# Reshaping an Antibody Against a Sulfur Carrier Protein, Edit by Edit

Target, the bacterial molybdopterin synthase sulfur carrier subunit: MIVKLLVFGIFTDIFGANQVDFELPTPINVGQLKAFIAKKFPQTEALNFAIAVDETYADDDLIINENQIIALIPPVSGG

Starting antibody, heavy and light variable chains, each numbered sequentially from its first residue: VH: QVQLQQSGSEMARPGASVKLPCKASGDSLTDVATHWVKQRHGHGPEWIGNIDPGSGYTNYAEKFKNKVTLTVDRSSRTVYMHLSRLTSEDSAVYYCTRRIISEGKDYWGQGTSLTVSS VL: DILMTQTPLSLPVSLGDQASISCRSSQNLLDYEGNYQLEWYLQRPGQSPKLLIYKASNRASGVPDRFSGSGSGTDFTLKISRVEAEDLGIYYCFQTFSIPLTFGGGTKLEIK

A model of the two together, with the target as the first chain:
């Protein structure tokens, strides 16, 4: 399935844009997505981040559906 | 400091294929995407696509999907751009670049001048 | 695809003049963090492009403070307060909001 992935901070440099279309295996939940990203992009393993689905923070058990917008939210850093 | 080393000039005949290297050297704590840019003489640059050097994950502009393939050799820290079915329209300077925008830094190769002629 | 339109195409100046270059995008470049994904590059004759401004208004490393970027939504401006000879060349805006990444058509800064 194809989802729109929104990325911020260093993730923008790693993925090469602020938004990308990203092909995911199905079925997949948020926890599995985090593991998939860490495997695909090993440089992200040390980065702590949360997942938002359609602008709402999501628990690891949430199933991801086609055409949803997924955001990789880095930890709040100052400000 | 990251340096991106490209070949200076490449010659090819119409219908052939060519493989352009972009070798990264110097210290880097985080591998970021390598972007490729085409610039025909007298024209502005065009973004071709990018590749993550760690995973090989790629993105392409639609215009280039059937012309360009990006690959990475991690052991040599070299990204390759393969151009196929060359025509005179492929004659251009091709740049590779890495951007670390969080640090306000960009690194560019010197460009490879590709000439496609019979 | 996001279309990037620059004006003017050519900007003749005398050294020491102020210069102002405009870039308009076909859609809003604001990300969810409140940053505009808009960059400015200078390409001097015979050289690779070089980053001047990122996130619409932040100067890149080593860029003199006579360069400033501004704008919001779809309208962006690069200003040079006192043009020096090293500033001559072609300026490009560049959006990094979404793939494909796209450049503006360029603005040539040249001597009158």
């Amino acid at each position: 399935m194809i989802v729109k992935l929104l990325v911020f901070g260093i993730f923008t440099d790693i993925f090469g844009a602020n938004q990308v279309d990203f092909e995911l295996p199905t079925p997949i939940n948020v926890g599995q997505l985090k593991a998939f990203i860490a495997k695909k992009f090993p440089q992200t393993e040390a980065l702590n981040f949360a997942i938002a689905v359609d602008e709402t923070y999501a628990d690891d058990d949430l199933i991801i559906n086609e055409n949803q917008i997924i955001a990789l939210i880095p930890p709040v850093s100052g400000g | 400091q990251v340096q991106l080393q490209q070949s200076g000039s490449e010659m090819a005949r119409p219908g052939a294929s060519v493989k352009l290297p972009c070798k990264a050297s110097g210290d880097s704590l985080t591998d970021v995407a390598t972007h490729w840019v085409k610039q025909r003489h007298g024209h502005g640059p065009e973004w071709i696509g990018n590749i993550d050097p760690g995973s090989g994950y790629t993105n392409y502009a639609e215009k280039f999907k059937n012309k360009v393939t990006l690959t990475v050799d991690r052991s040599s820290r070299t990204v390759y751009m393969h151009l196929s079915r060359l025509t005179s329209e492929d004659s251009a300077v091709y740049y590779c670049t890495r951007r670390i925008i969080s640090e306000g830094k960009d690194y560019w190769g010197q460009g490879t001048s590709l000439t496609v002629s019979s | 695809d996001i279309l990037m339109t620059q004006t003017p195409l050519s900007l003749p100046v005398s050294l020491g003049d102020q210069a102002s270059i405009s870039c308009r995008s076909s859609q809003n470049l604001l990300d969810y963090e409140g940053n505009y994904q808009l960059e400015w590059y200078l390409q001097r004759p015979g050289q690779s492009p070089k980053l001047l401004i990122y996130k619409a208004s932040n100067r890149a490393s080593g860029v003199p403070d006579r360069f400033s970027g501004s704008g919001s939504g779809t309208d962006f401006t690069l200003k040079i307060s006192r043009v020096e000879a090293e500033d001559l060349g072609i300026y490009y805006c560049f959006q990094t909001f979404s793939i494909p990444l796209t450049f503006g058509g360029g603005t040539k800064l040249e001597i009158k």

All structures and binding effects described here are computed estimates, and only experiments could confirm them.

## Heavy-chain A33P, I100R and I101K

Taken together, heavy-chain A33P, I100R and I101K may well bind the target far more tightly than the starting sequence, according to the prediction. The candidate becomes the parent sequence, carrying all three edits forward.

The starting antibody has no trustworthy modelled placement, so there are no earlier contacts to compare. In the new model, Pro33 in the first heavy-chain loop rests against the target's Ile14. In the third loop, Arg100 lies against the target's Asp13, while Lys101 covers Thr12, Gly16 and Ala17, hydrogen-bonds to Asn18, and uses its backbone to reach Asp13. A likely reason is that positive side chains suit the acidic Asp13 better than greasy isoleucines do. The three edits arrive together, so their shares remain unknown.

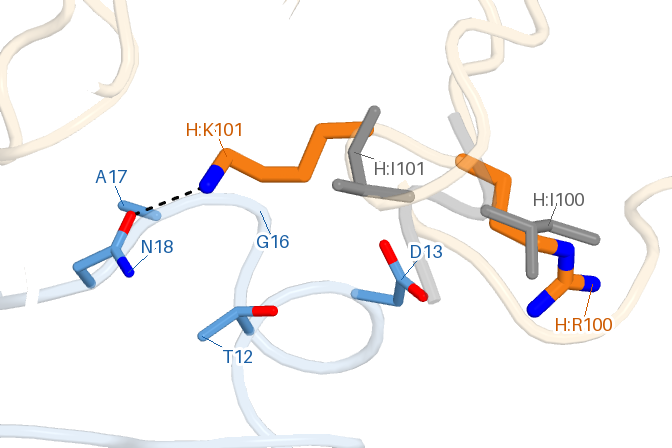
Heavy-chain I101K and I100R beside target residues Thr12, Asp13, Gly16, Ala17 and Asn18, with the old side chains gray, the new ones orange and the target blue. Throughout, dashed lines are the polar contacts of just the one model drawn; the description keeps to bonds found in a majority of the models.

## Heavy-chain Y57V with light-chain T96S

As long as heavy-chain Y57V and light-chain T96S are included, the binder is predicted to underperform the parent sequence, which stays unchanged.

Tyr57, in the second heavy-chain loop, lies across the target's Phe22, Lys40 and Phe41. Val57 keeps Lys40 and Phe41 but gives up Phe22. Nearby, heavy-chain Asn50 also loses its side-chain hydrogen bond to the backbone of the target's Phe15. The light-chain edit changes little: residue 96 only grazes Gly16, Ala17 and Asn18 either way. The plausible inference is that valine is too small, and lacks the aromatic ring, to cover this patch as tyrosine does.

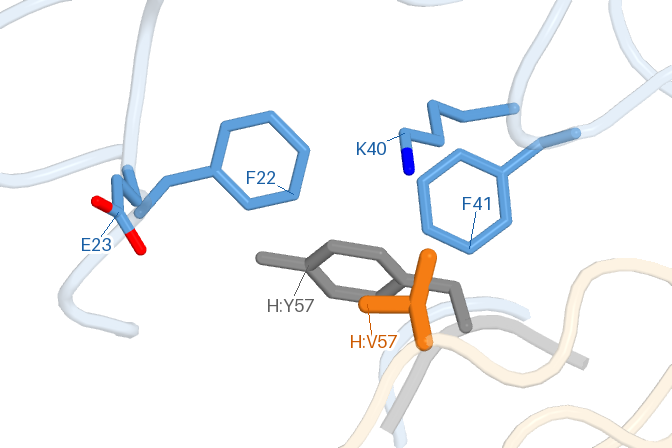
Heavy-chain Y57V beside target residues Phe22, Glu23, Lys40 and Phe41.

## Heavy-chain Y57L with light-chain T96Y

Computed heavy-chain Y57L plus light-chain T96Y vs. the parent sequence; predicted outcome strongly negative for binding. Neither edit is kept.

In the parent sequence, heavy-chain Tyr57 covers the target's Phe22, Lys40 and Phe41, and light-chain Thr96 makes only marginal contact near Asn18. The candidate itself yields no reliable modelled placement, so its new contacts cannot be read and the drop cannot be traced to either residue. Leucine does share valine's lack of an aromatic ring, which may contribute, but the tyrosine introduced on the light chain could equally be at fault.

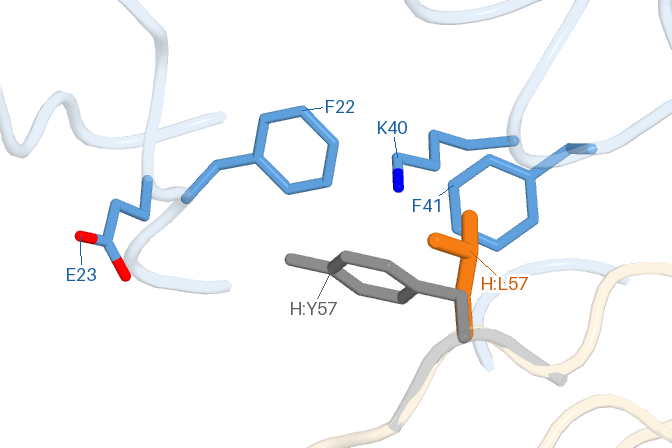
Heavy-chain Y57L, laid onto the earlier design's pose, beside target residues Phe22, Glu23, Lys40 and Phe41.

## Light-chain Y32F and I99T

Substitution set light-chain Y32F and I99T; predicted standing against the parent sequence: about level with it. The parent sequence is retained.

Residue 32, in the first light-chain loop, packs against the target's Phe8 as tyrosine or phenylalanine. In the third loop, Ile99 touches Ala17 and Val20 and pairs backbone to backbone with Gln19. Thr99 keeps the Gln19 pairing and the Val20 contact but releases Ala17. One reading is that the ring at position 32 matters more than its hydroxyl, though two small opposing effects could also cancel.

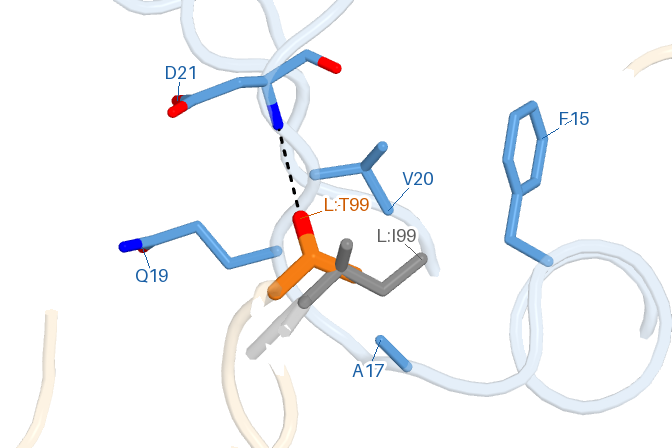
Light-chain I99T beside target residues Phe15, Ala17, Gln19, Val20 and Asp21.

## Heavy-chain R100Y with light-chain D31N and I99L

With heavy-chain R100Y and light-chain D31N and I99L, the binder is expected to bind less tightly. The parent sequence stands.

Arg100 lies against the target's Asp13; Tyr100 merely brushes it. Light-chain Asn31 preserves the hydrogen bond to Asn18 that Asp31 makes, and adds packing there. Leu99 still covers Ala17 and Val20 but loses the backbone pairing with Gln19. Heavy-chain Lys101 also leaves Gly16 and Ala17. Losing a positive charge opposite Asp13 is a reasonable explanation, but three edits move at once and none can be singled out.

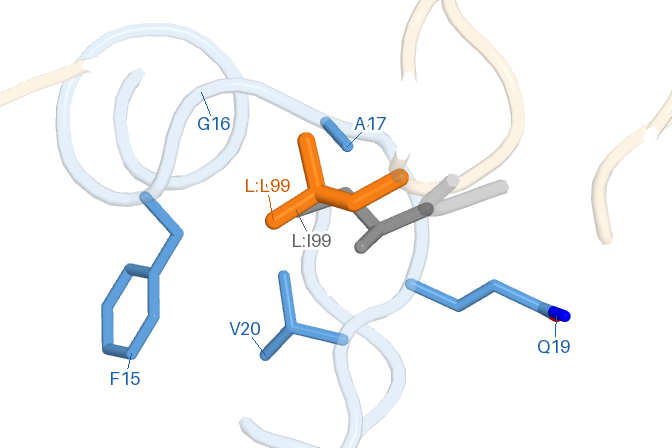
Light-chain I99L beside target residues Phe15, Gly16, Ala17, Gln19 and Val20.

## Heavy-chain N59E and K101M

With the parent sequence as the baseline, heavy-chain N59E and K101M are predicted to lower affinity for the target. Neither is carried forward.

Residue 59 scarcely meets the target's Val20 as asparagine or glutamate. The visible change is at 101: Lys101 packs on Thr12, Gly16 and Ala17 and hydrogen-bonds to Asn18, whereas Met101 retains only the backbone hydrogen bond to Asp13. Methionine is uncharged and cannot replace lysine's polar contact with Asn18, which probably contributes. Light-chain Ser98 also loses its contacts with Gln19, so the damage is not confined to one spot.

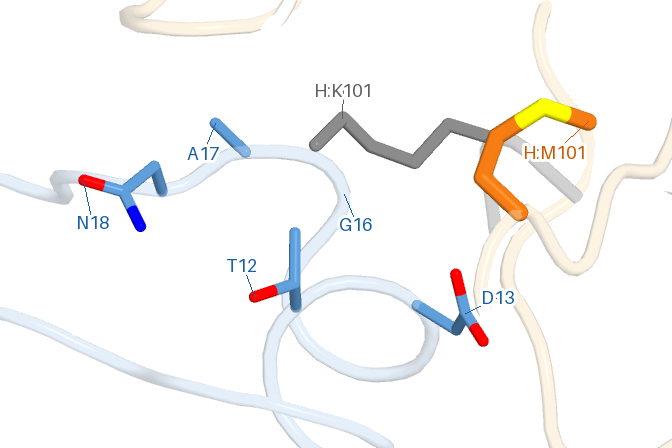
Heavy-chain K101M beside target residues Thr12, Asp13, Gly16, Ala17 and Asn18.

## Light-chain Q37E and I99L

Taken together, light-chain Q37E and I99L may well bind the target more tightly than the parent sequence, by prediction. Both edits are carried into a new parent sequence.

Gln37, in the first light-chain loop, packs on the target's Asn18; Glu37 keeps that packing and adds a hydrogen bond. Leu99 holds Ala17 and Val20 while giving up the backbone pairing with Gln19. Elsewhere, heavy-chain Arg100 now forms a salt bridge with Asp13, although heavy-chain Asn50 loses its bond to Phe15's backbone. The added polar and charged contacts may outweigh the losses. I99L also appeared in the weaker set with R100Y and D31N, so leucine at 99 is evidently tolerable in the right company.

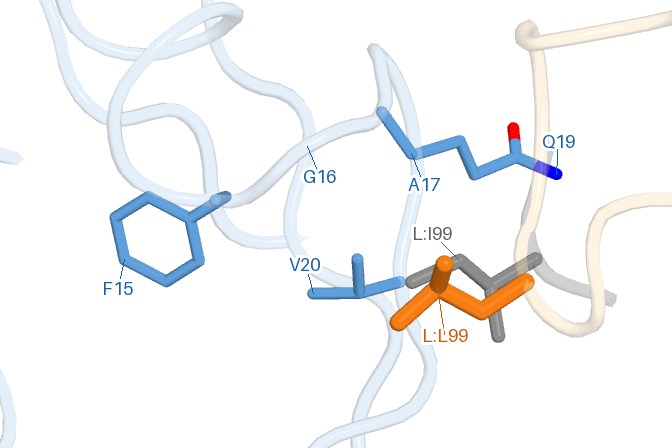
Light-chain I99L beside target residues Phe15, Gly16, Ala17, Gln19 and Val20.

## Heavy-chain S102L with light-chain Y32E and F97Y

As long as heavy-chain S102L and light-chain Y32E and F97Y are included, the binder is predicted to track the parent sequence closely. The parent sequence does not change.

Ser102, in the third heavy-chain loop, bonds to the target's Asp13 through both backbone and side chain. Leu102 keeps the backbone bond and substitutes packing on Gly9 and Asp13. Light-chain Glu32 holds Phe8 but loses Leu6, and Tyr97 reproduces Phe97's contacts with Asn18 and Gln19. The Arg100 salt bridge to Asp13 disappears too. Leucine's added packing may offset some losses, but the contacts do not settle why the balance is even.

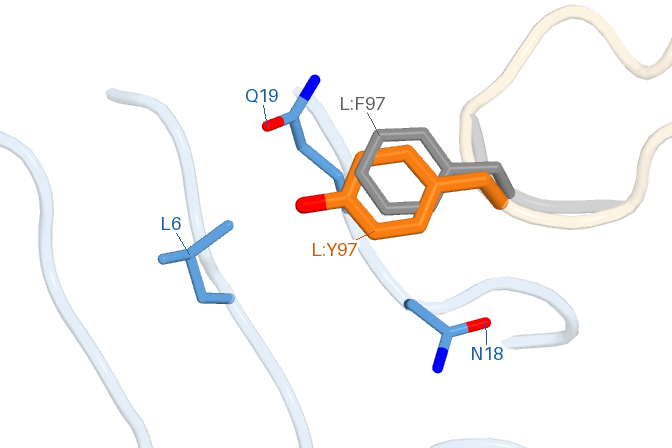
Light-chain F97Y beside target residues Leu6, Asn18 and Gln19.

## Heavy-chain S102K with light-chain L101T

Computed heavy-chain S102K plus light-chain L101T vs. the parent sequence; predicted outcome flat for binding. The parent sequence remains in place.

Lys102 forfeits both of Ser102's hydrogen bonds to the target's Asp13 and just grazes Gly9. Light-chain residue 101 is marginal before and after, near Gly16. Other contacts shift: heavy-chain Asn50 regains its bond to Phe15's backbone and light-chain Ser98 its bond to Gln19, while heavy-chain Asp52 leaves Phe41. These gains may compensate for the losses. A positive charge near Asp13 evidently does not guarantee contact with it.

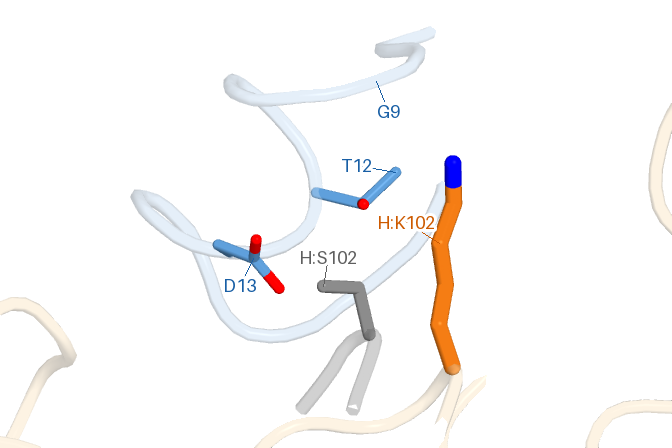
Heavy-chain S102K beside target residues Gly9, Thr12 and Asp13.

## Heavy-chain S55Y with light-chain L101D

Substitution set heavy-chain S55Y and light-chain L101D; predicted standing against the parent sequence: underperforms it. Both edits are dropped.

Ser55, in the second heavy-chain loop, hydrogen-bonds to the backbone of the target's Lys40 and packs on Lys40 and Pro42. Tyr55 keeps only Pro42. Light-chain Asp101 stays on the margin, but Glu37 loses its hydrogen bond to Asn18. Tyrosine's bulk may fit poorly where a small polar residue sits well, though the light-chain edit could share the blame.

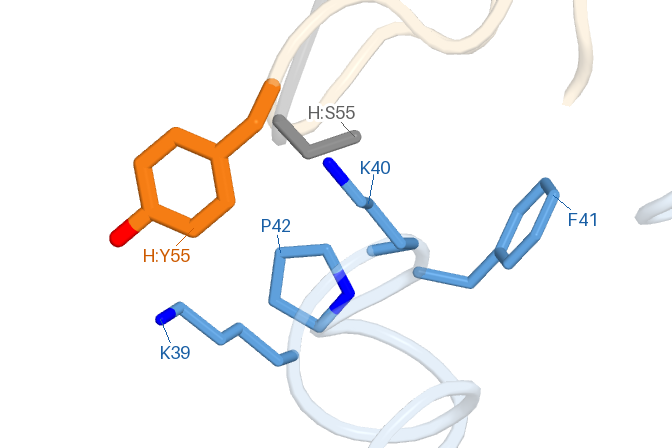
Heavy-chain S55Y beside target residues Lys39, Lys40, Phe41 and Pro42.

## Heavy-chain S102T with light-chain F97L

With heavy-chain S102T and light-chain F97L, the binder is expected to bind more tightly. Both edits join the parent sequence.

Thr102 preserves both of Ser102's hydrogen bonds to the target's Asp13 and adds packing on it. Leu97 matches Phe97's packing and backbone pairing with Asn18 and Gln19. Heavy-chain Lys101 does retreat from Gly16 and Ala17. Threonine keeps serine's hydroxyl and adds a methyl group, a plausible source of the gain, but F97L is not tested separately.

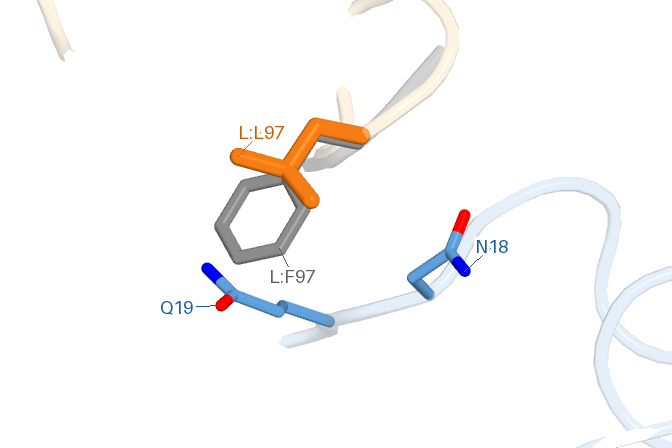
Light-chain F97L beside target residues Asn18 and Gln19.

## Heavy-chain Y57K with light-chain L101I

With the parent sequence as the baseline, heavy-chain Y57K and light-chain L101I are predicted to lower affinity for the target sharply. The parent sequence is kept.

Lys57 touches the same target residues as Tyr57: Phe22, Lys40 and Phe41. Light-chain Ile101 remains peripheral, and heavy-chain Lys101 even recovers Gly16 and Ala17. The contact list therefore does not show the loss. A fair inference is that a positive side chain suits this place badly, being close to the target's own positive Lys40 and lacking tyrosine's ring.

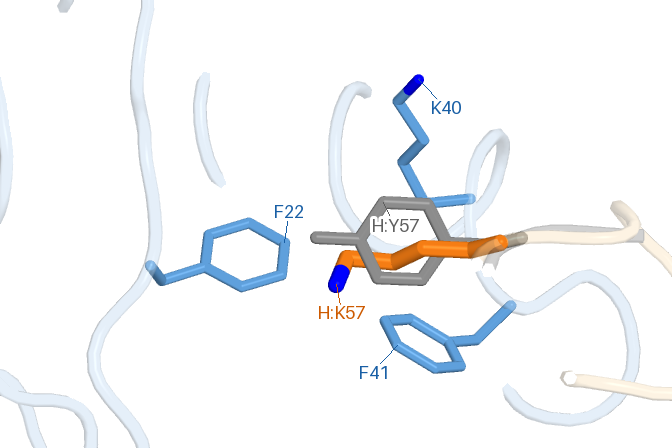
Heavy-chain Y57K beside target residues Phe22, Lys40 and Phe41.

## Heavy-chain N50D and P53F with light-chain L101E

Taken together, heavy-chain N50D and P53F and light-chain L101E may well bind the target far less tightly than the parent sequence, the prediction suggests. None is adopted.

Asp50 brushes the target's Phe15 much as Asn50 does. Pro53 has a slight contact with Gln43, which Phe53 fails to hold steadily. Glu101 stays at the edge of Gly16 and Ala17. Heavy-chain Lys101 regains packing on those same two residues. These small changes do not explain so large a drop, and the three edits cannot be separated.

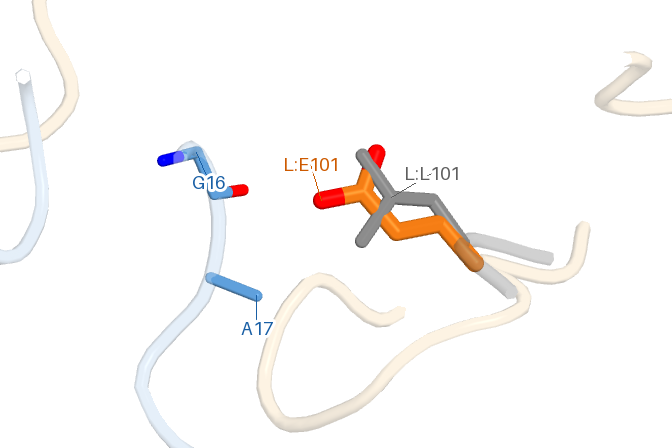
Light-chain L101E beside target residues Gly16 and Ala17.

## Heavy-chain Y57W with light-chain Y32P and L97F

As long as heavy-chain Y57W and light-chain Y32P and L97F are included, the binder is predicted to underperform the parent sequence, which is left as it was.

Trp57 keeps all of Tyr57's contacts and adds the target's Phe15 and Val20. Light-chain Pro32 holds Phe8 but loses Leu6, while Phe97 repeats Leu97's contacts. Meanwhile, the Arg100 salt bridge to Asp13 vanishes, heavy-chain Ser55 leaves Pro42, and light-chain Asp31 no longer packs on Asn18. The extra surface under tryptophan probably does not repay those losses, whichever edit causes them.

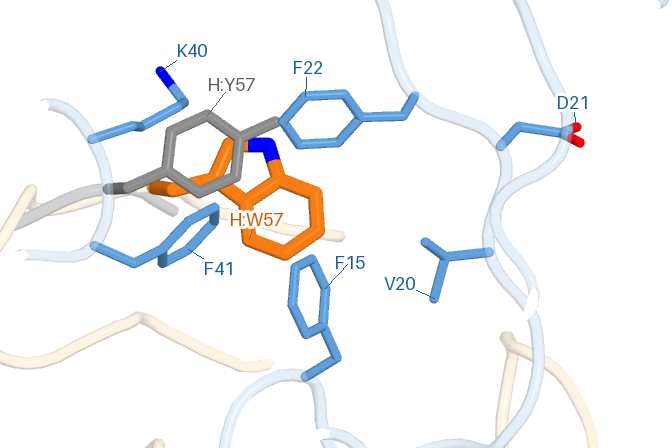
Heavy-chain Y57W beside target residues Phe15, Val20, Asp21, Phe22, Lys40 and Phe41.

## Heavy-chain K101Q with light-chain Y32E

Computed heavy-chain K101Q plus light-chain Y32E vs. the parent sequence; predicted outcome negative for binding. Neither edit is retained.

Gln101 still packs on the target's Thr12 and keeps the backbone hydrogen bond to Asp13, but it loses Lys101's bond to Asn18. Light-chain Glu32 touches Leu6 and Phe8 just as Tyr32 does. Glutamine is polar but has no charge, so the lost positive charge and Asn18 bond may both count. Replacing an aromatic ring with an acid beside greasy residues could also contribute.

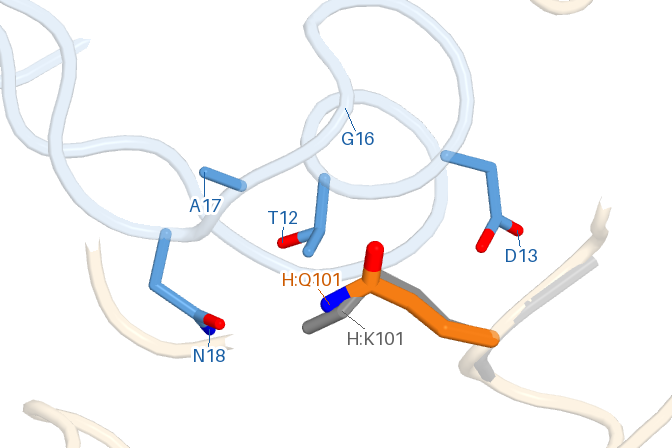
Heavy-chain K101Q beside target residues Thr12, Asp13, Gly16, Ala17 and Asn18.

## Heavy-chain R100K with light-chain T96Y

Substitution set heavy-chain R100K and light-chain T96Y; predicted standing against the parent sequence: falls far below it. The parent sequence is unchanged.

Lys100 packs on the target's Ile10 and Asp13 but lacks Arg100's salt bridge. Light-chain Tyr96 gains substantial contact, packing on Thr12, Gly16 and Ala17 and bonding to Asn18 and to Thr12's backbone. Yet heavy-chain Lys101 loses Thr12 and Asn18, and light-chain Glu33 loses its bond to Gly9's backbone. The bulky tyrosine may displace better contacts, though R100K could also be responsible.

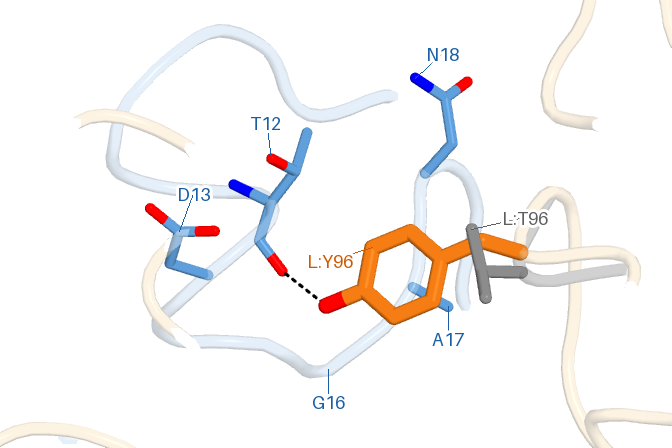
Light-chain T96Y beside target residues Thr12, Asp13, Gly16, Ala17 and Asn18.

## The best sequence and what this target wants

The best predicted design combines heavy-chain A33P, I100R, I101K and S102T with light-chain Q37E, F97L and I99L. It is predicted to bind far better than the starting antibody.

Best sequence, heavy and light chains: VH: QVQLQQSGSEMARPGASVKLPCKASGDSLTDVPTHWVKQRHGHGPEWIGNIDPGSGYTNYAEKFKNKVTLTVDRSSRTVYMHLSRLTSEDSAVYYCTRRRKTEGKDYWGQGTSLTVSS VL: DILMTQTPLSLPVSLGDQASISCRSSQNLLDYEGNYELEWYLQRPGQSPKLLIYKASNRASGVPDRFSGSGSGTDFTLKISRVEAEDLGIYYCFQTLSLPLTFGGGTKLEIK

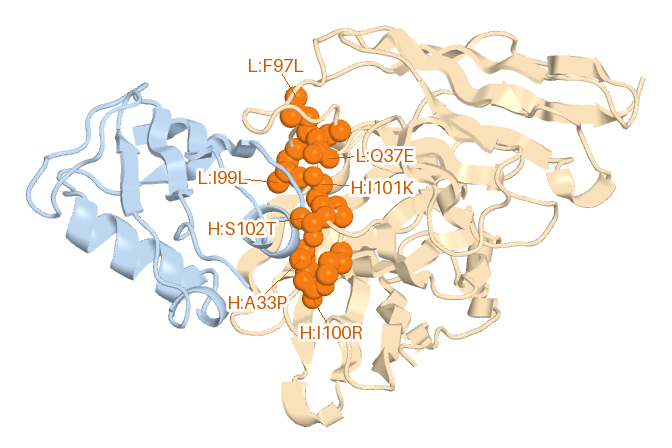
The whole modelled complex, with the target pale blue, the binder pale orange and the side chains that differ from the start shown as orange spheres.

The predictions favor a third heavy-chain loop built around the target's Asp13. Arginine at 100 can pair with its negative charge; the sets containing tyrosine or lysine there fare worse. Lysine at 101 reaches Asn18, and the sets with methionine or glutamine lose both that bond and predicted affinity. At 102, a small hydroxyl-bearing residue looks best, with threonine in the favored set, although sets with leucine or lysine hold level.

On the second heavy-chain loop, tyrosine at 57 suits the patch formed by Phe22, Lys40 and Phe41. Every set replacing it, with valine, leucine, lysine or tryptophan, is predicted to be weaker. Keep serine at 55, where it bonds to Lys40's backbone.

The light chain needs polar or acidic side chains facing Asn18, such as Asp31 and Glu37, and greasy ones at 97 and 99 along Asn18, Gln19, Ala17 and Val20. An aromatic at 32 suits Leu6 and Phe8, but glutamate's results there are mixed.

Avoid bulk at light-chain 96: both sets with tyrosine there fall sharply, though each also alters a key heavy-chain residue. Above all, do not judge a candidate by added contacts alone. Tryptophan at 57 and tyrosine at 96 both touch more of the target, yet the sets carrying them are predicted to bind less well.